Designing a nanobody against galectin, question by question

The target is a galectin, a sugar-binding protein, and this sequence may cover just one of its domains: MFLFSWVIVVTHLNIQPGDHIELKGQVAPDAKSFAVNLGRSGLDLALYFNPRFESQGDAWTIVCNSLQKGEWGEEQREPRFPFQQGQEGKMTFSFDAQEMCVTLQEHLELTFPNRLGLETISFLSVEGDFKVTSLKFK

The starting binder is a nanobody (VHH): QLQLVESGGGLVQAGGSLRLSCTASGSTSDMGWFRQGPGKEREFVASITWIIGSTYYADSVKGRFTISRDNAKNTLYLQMNSLKSEDTAVYYCAALRPTYDGPPKVHWGKGTRVTVSS

Co-folded model of the target and the binder:
Amino acid sequence: MFLFSWVIVVTHLNIQPGDHIELKGQVAPDAKSFAVNLGRSGLDLALYFNPRFESQGDAWTIVCNSLQKGEWGEEQREPRFPFQQGQEGKMTFSFDAQEMCVTLQEHLELTFPNRLGLETISFLSVEGDFKVTSLKFK
Amino acid sequence: QLQLVESGGGLVQAGGSLRLSCTASGSTSDMGWFRQGPGKEREFVASITWIIGSTYYADSVKGRFTISRDNAKNTLYLQMNSLKSEDTAVYYCAALRPTYDGPPKVHWGKGTRVTVSS
Repeated sequence: MFLFSWVIVVTHLNIQPGDHIELKGQVAPDAKSFAVNLGRSGLDLALYFNPRFESQGDAWTIVCNSLQKGEWGEEQREPRFPFQQGQEGKMTFSFDAQEMCVTLQEHLELTFPNRLGLETISFLSVEGDFKVTSLKFK
Repeated sequence: QLQLVESGGGLVQAGGSLRLSCTASGSTSDMGWFRQGPGKEREFVASITWIIGSTYYADSVKGRFTISRDNAKNTLYLQMNSLKSEDTAVYYCAALRPTYDGPPKVHWGKGTRVTVSS
């Protein structure tokens, strides 16, 4: 049996380069990790954005990856970690032909290559120890 | 261990139809179809989300192919209509299986061959 504590899936999006996705929510008090997925579908992800509080031998690390043609790509890791268990987290996503961009709290900005070359984002999901409270498309 | 078994491939004339099936031995999240044509890299064909059943298609197959899923039978389908020679490929079922503490793991079937003759 497969169980998710909190899962949100948004489909049939038409997010263009220059558009912003603003996501706010509550990090669980005992959070281990959560993920925000952006792409064409759940099997075709331009960005897997995975803050890990304590997961897979990692502590307080953001892991980014892509899922292309059914294969996970090379991980990109960011040791600066602005999220806190039991507190609100805010993330703003955008992209262009070259990069996926994530703007986080404490003025942290991450980039990740747009490996899939997507010109639109049609799929967003949020899963794990993060309870979404606000999702805005600007 | 999750097993995915495809069936329904075969030889069909251009303009014809085939229905592919993929039965999963256990629970999955998102599922989809990929294909690999002669001398080509594997490419995305279609997928379906596990929660709300939203479907996605590669541009090359939109309007001709329909993906669907029967959760009671753990079976994924691909209805392929108006087949063209460029649809000739080995078709692979893929499924995501969530892991406890990492990204979902992608599982693959062995594939079923579709040949479209003119």

Residues are numbered sequentially along each chain, not by an antibody scheme. Every structure and outcome here is computed rather than measured.

The site on the target combines strands, which carry T11, Y48, R52, L67 and F123, with loops, which carry R40 to L43, S55, Q56 and K69 to W72. It offers a mix of nonpolar surfaces, charges and hydrogen-bonding groups. The starting nanobody serves as the best design so far until another outranks it.

Problem: Binder P98 rests against target F2 and F4, while binder P104 lies on target W72 and makes a backbone hydrogen bond to it. What follows from P to F at position 98 with P to A at position 104?

Solution: The design ranks worse than the start and cannot be placed reliably on the target. The rigid prolines may shape this binder loop, though neither replacement can be blamed alone.

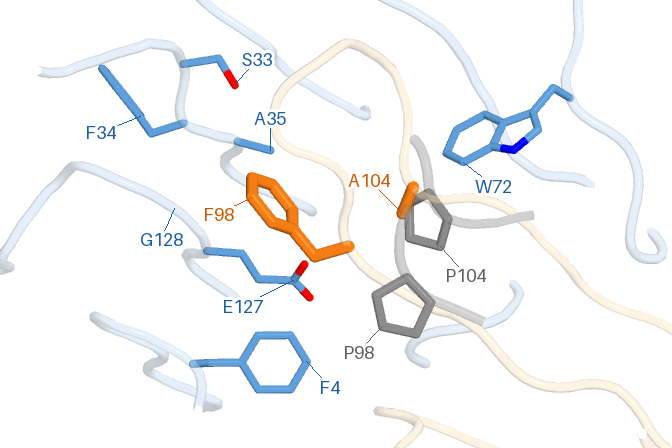
P to F at position 98 and P to A at position 104 near target F4 and W72, with old side chains gray, new ones orange and target residues blue. Only one of the repeated predictions is pictured each time, with dashes for its possible hydrogen bonds; a bond that most other predictions lack is treated as absent in the text.

Problem: Binder S47 hydrogen-bonds to target S41. How does S to H at position 47 fare?

Solution: Predicted affinity falls, and the binder's position becomes uncertain. Histidine can also form hydrogen bonds, but its ring probably needs more room than this target loop allows.

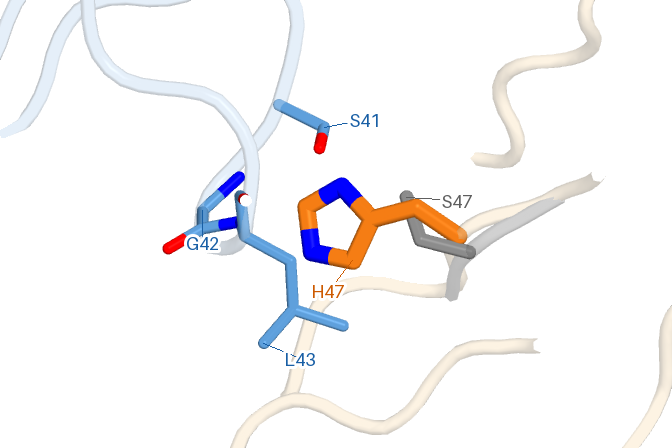
S to H at position 47, overlaid on the earlier pose beside target S41, G42 and L43.

Problem: Binder L96 contacts target G42 and L43. Binder D101 touches target Q56 and makes backbone hydrogen bonds to S55 and Q56. What about L to W at position 96 with D to L at position 101?

Solution: The pair is predicted to diminish binding. No dependable pose emerges, so added bulk at 96 and lost charge at 101 are only possible causes.

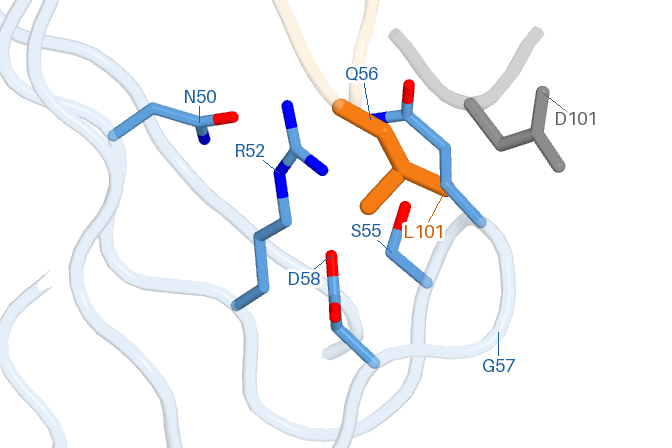
D to L at position 101, overlaid on the earlier pose near target R52, S55 and Q56.

Problem: Binder S47 bonds to target S41, and binder V106 sits against target L67 and G70. What do S to T at position 47 and V to H at position 106 do together?

Solution: They give a poorer predicted binder with no settled placement. Threonine's extra methyl may crowd the loop, or polar histidine may suit L67 less well than valine does.

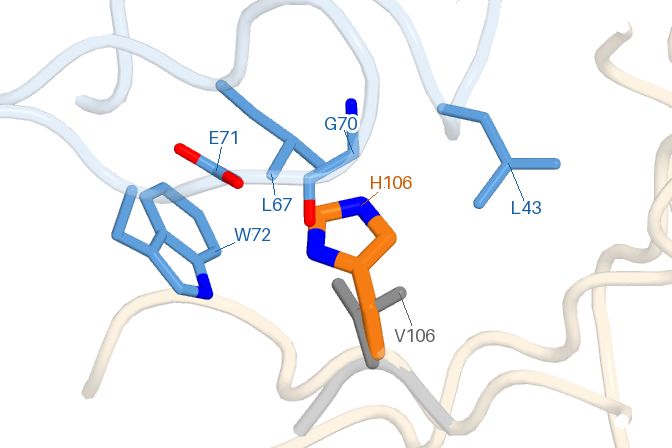
V to H at position 106, overlaid on the earlier pose near target L67 and G70.

Problem: Binder D30 touches target G42 and hydrogen-bonds to its backbone, next to where binder S47 meets target S41. What comes of D to S at position 30 with S to F at position 47?

Solution: The modelled interface deteriorates, leaving no trustworthy contacts to inspect. A shorter reach at 30 or a bulky ring at 47 could be responsible.

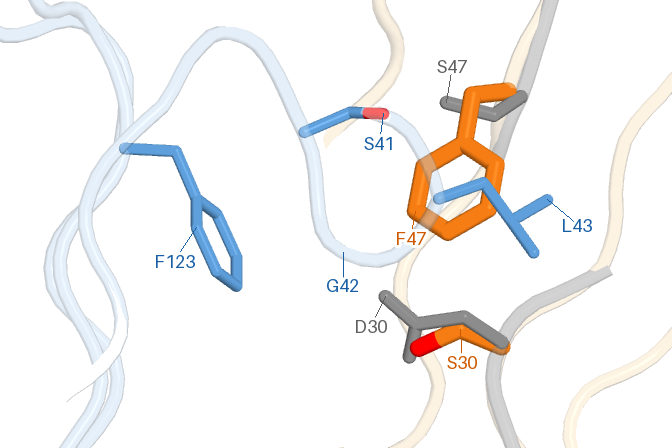
D to S at position 30 and S to F at position 47, overlaid on the earlier pose near target S41, G42 and L43.

Problem: Binder T49 leans on target F123. What is the effect of T to V at position 49?

Solution: Predicted affinity rises, and this becomes the best design so far. V49 still meets F123, and trading a hydroxyl for a methyl at similar size plausibly suits that nonpolar ring. Elsewhere, binder Y100 gains contact with target M1 and F2, while binder D30 reaches target L43 but loses its hydrogen bond to G42.

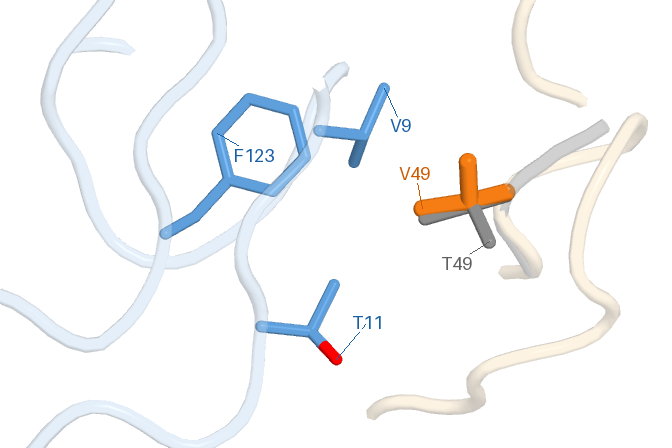
T to V at position 49, with target V9, T11 and F123.

Problem: With V49 carried forward, binder Y100 lies against target M1 and F2. How does Y to V at position 100 compare?

Solution: It ranks about the same and is not kept. Valine only grazes target L3, which suggests that the tyrosine's contacts with the start of the target chain add little.

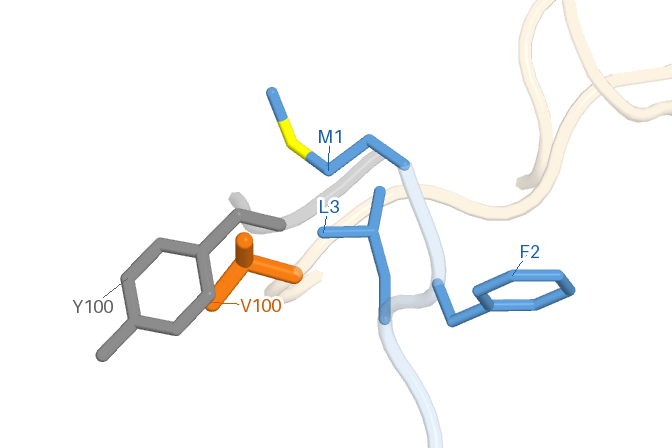
Y to V at position 100, with target M1, F2 and L3.

Problem: Binder R97 has no lasting contact with the target, whereas binder Y100 touches target M1 and F2. What if R to Y at position 97 accompanies Y to V at position 100?

Solution: This design ranks worse, and neither new residue holds a steady contact. Since the valine alone makes little difference, the cost likely comes from position 97 or the combination. The contacts do not reveal why.

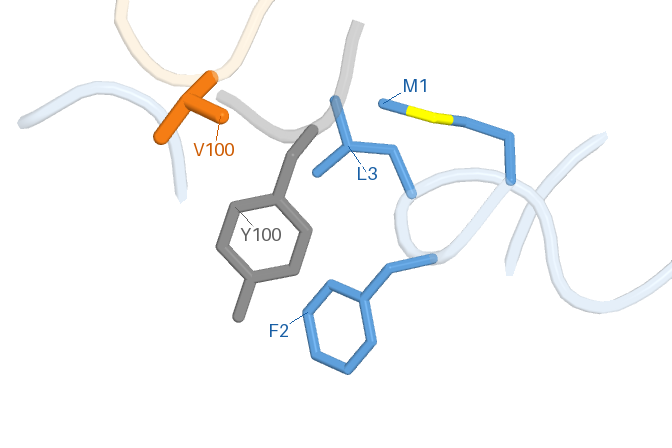
Y to V at position 100 in the paired design, with target M1, F2 and L3.

Problem: In the best design so far, binder S47 only brushes target S41 and L43. What happens with S to Y at position 47?

Solution: Predicted affinity falls sharply, and no reliable pose is found. Histidine, threonine, phenylalanine and tyrosine are all larger than serine and all appear in poorer designs, so space here is probably tight.

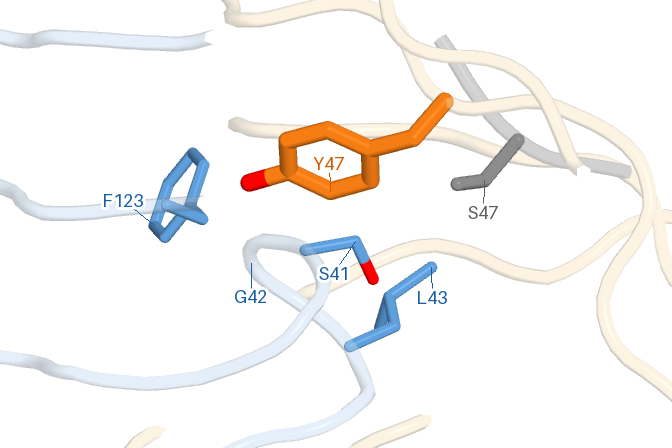
S to Y at position 47, with target S41, G42 and L43.

Problem: Binder L96 nestles against target L43. How does L to F at position 96 turn out?

Solution: The result is a far poorer predicted binder whose placement is unclear. Both side chains are hydrophobic, so shape is the likely issue, consistent with the earlier design carrying tryptophan here.

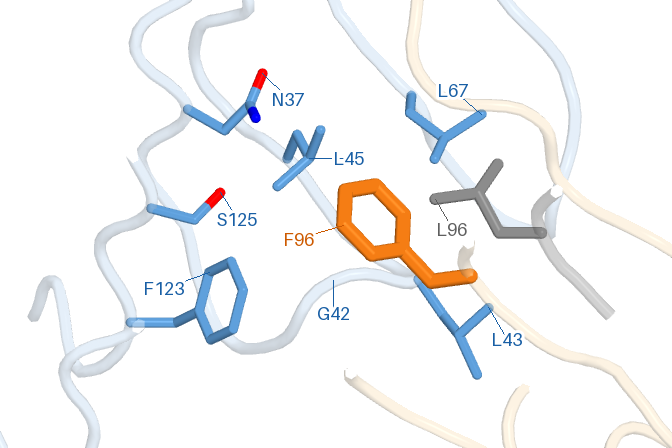
L to F at position 96, with target G42, L43 and L67.

Problem: Binder I51 makes no persistent target contact, and binder G102 just skims target Q56. What results from I to S at position 51 with G to I at position 102?

Solution: The modelled interface improves, and both replacements join V49 in the best design so far. I102 presses against target R52 and makes a backbone hydrogen bond to Q56, while S51 has no steady partner. Binder V49 shifts from target F123 to V9, and binder Y100 leaves target M1 and F2. Isoleucine may supply surface that glycine lacks, but neither replacement is tested alone.

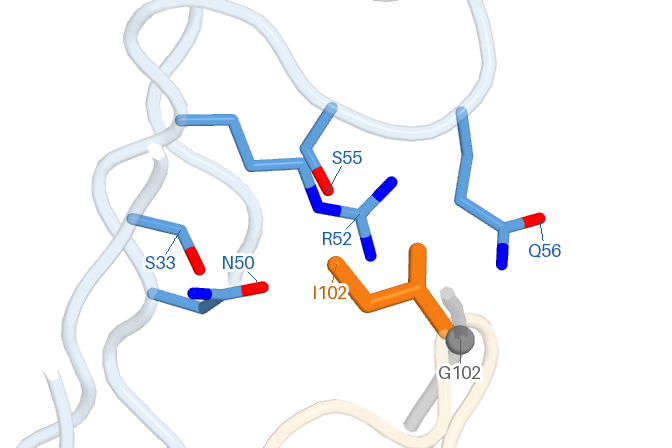
G to I at position 102, with target R52 and Q56.

Problem: Binder D30 rests on target G42 and L43, and binder K105 lightly touches target W72. Where do D to G at position 30 and K to N at position 105 lead?

Solution: The design ranks far worse, with no credible arrangement on the target. Removing the side chain at 30 may take away support, though the replacement at 105 could also contribute.

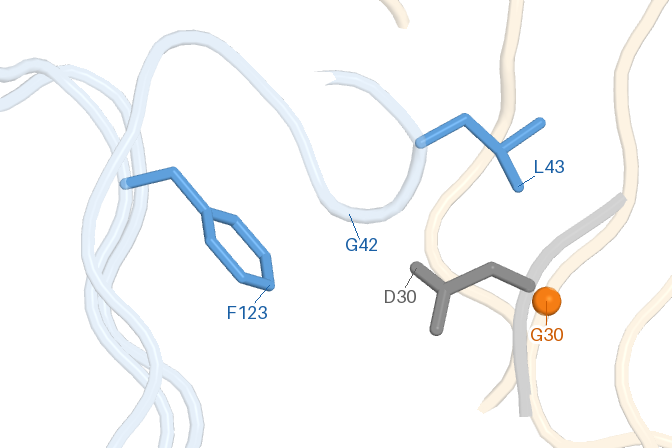
D to G at position 30, overlaid on the earlier pose near target G42 and L43.

Problem: Starting again from binder D30 against target G42 and L43, what does D to T at position 30 do alone?

Solution: It is predicted to diminish binding greatly. T30 keeps both neighbours, but binder S54 loses its hydrogen bond to target T11. The local contacts do not explain so large a drop; aspartate perhaps helps orient the binder.

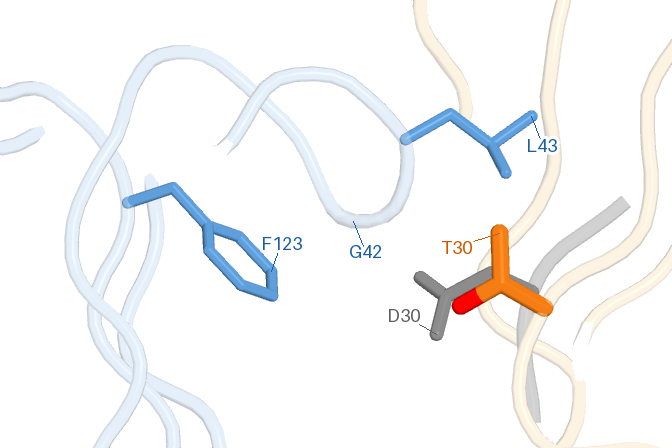
D to T at position 30, with target G42, L43 and F123.

Problem: Binder P104 fits against target Y48 and W72, with a backbone hydrogen bond to W72. What about P to F at position 104?

Solution: The modelled interface deteriorates badly, and the pose is left in doubt. Proline's compact ring and constrained backbone probably suit these aromatic residues, a reading that also fits the earlier design with alanine here.

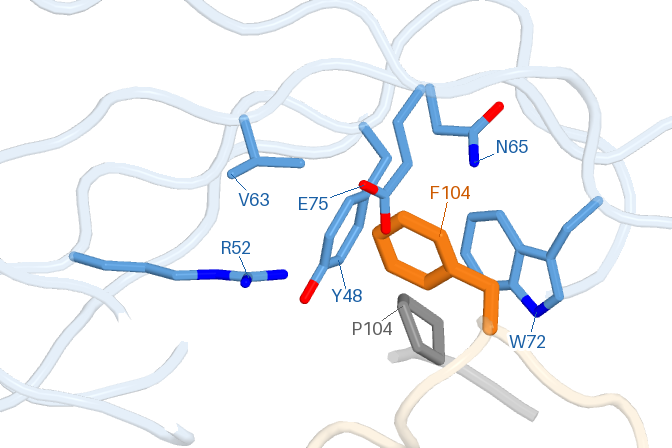
P to F at position 104, with target Y48 and W72.

Problem: Binder T99 makes only glancing contact with target E127. How does T to Q at position 99 fare?

Solution: It is predicted to boost binding substantially and is kept. Q99 itself still hardly reaches E127, but binder Y100 gains a hydrogen bond to target S33, binder L96 meets target G42, and binder P103 meets target Y48. Meanwhile, binder D30 leaves target G42 and L43, and binder Y56 leaves target S41. The benefit seems indirect, perhaps from a resettling of the loop around position 99.

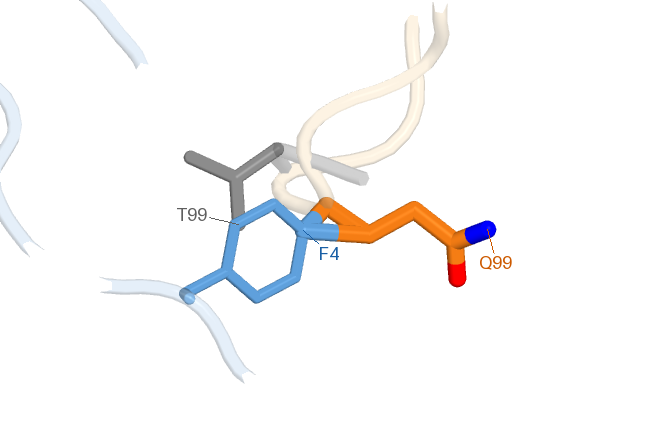
T to Q at position 99 near target F4, with the old binder overlaid on the new pose.

That design is the best overall. It carries T to V at position 49, I to S at position 51, T to Q at position 99 and G to I at position 102, ranks far better than the start, and has a confidently predicted interface.

Its sequence is: QLQLVESGGGLVQAGGSLRLSCTASGSTSDMGWFRQGPGKEREFVASIVWSIGSTYYADSVKGRFTISRDNAKNTLYLQMNSLKSEDTAVYYCAALRPQYDIPPKVHWGKGTRVTVSS

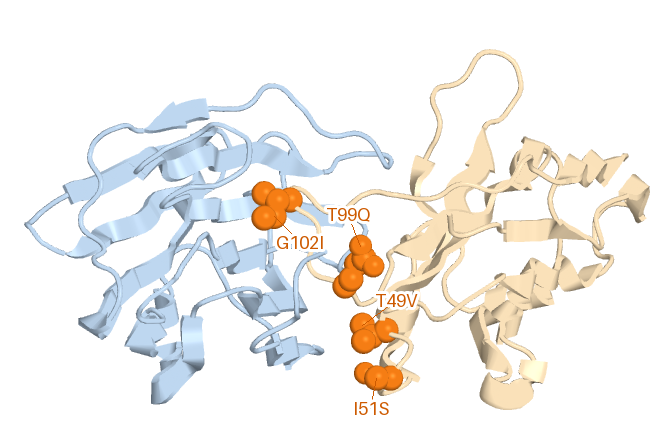
The final complex, with the target pale blue, the binder pale orange and side chains that differ from the start as orange spheres.

For this target, the predictions favor a snug, largely nonpolar fit from the binder's long loop. Binder P103 and P104 cover target Y48 and W72, aliphatic L96 and V106 of the binder flank target L43, and binder I102 lies against target Q56. With glutamine at 99, binder Y100 rests on target S33, F34, E127 and G128 and hydrogen-bonds to S33 and the F34 backbone, so its earlier tolerance of valine may no longer hold.

The favored design also keeps contacts that no replacement tests. Binder E41 and R42 form salt bridges with target K69 and E71 respectively, and the binder's aromatic F34 and W108 meet that same loop. Binder S54 hydrogen-bonds to target T11, and binder Y56 leans on target R40.

Elsewhere on the binder, the predictions favor small serine at 47, nonpolar valine at 49 and aspartate at 30, even though none holds a steady contact in the final complex. They argue against enlarging position 47, placing an aromatic ring at 96, or giving up the aspartate at 30 or the proline at 104.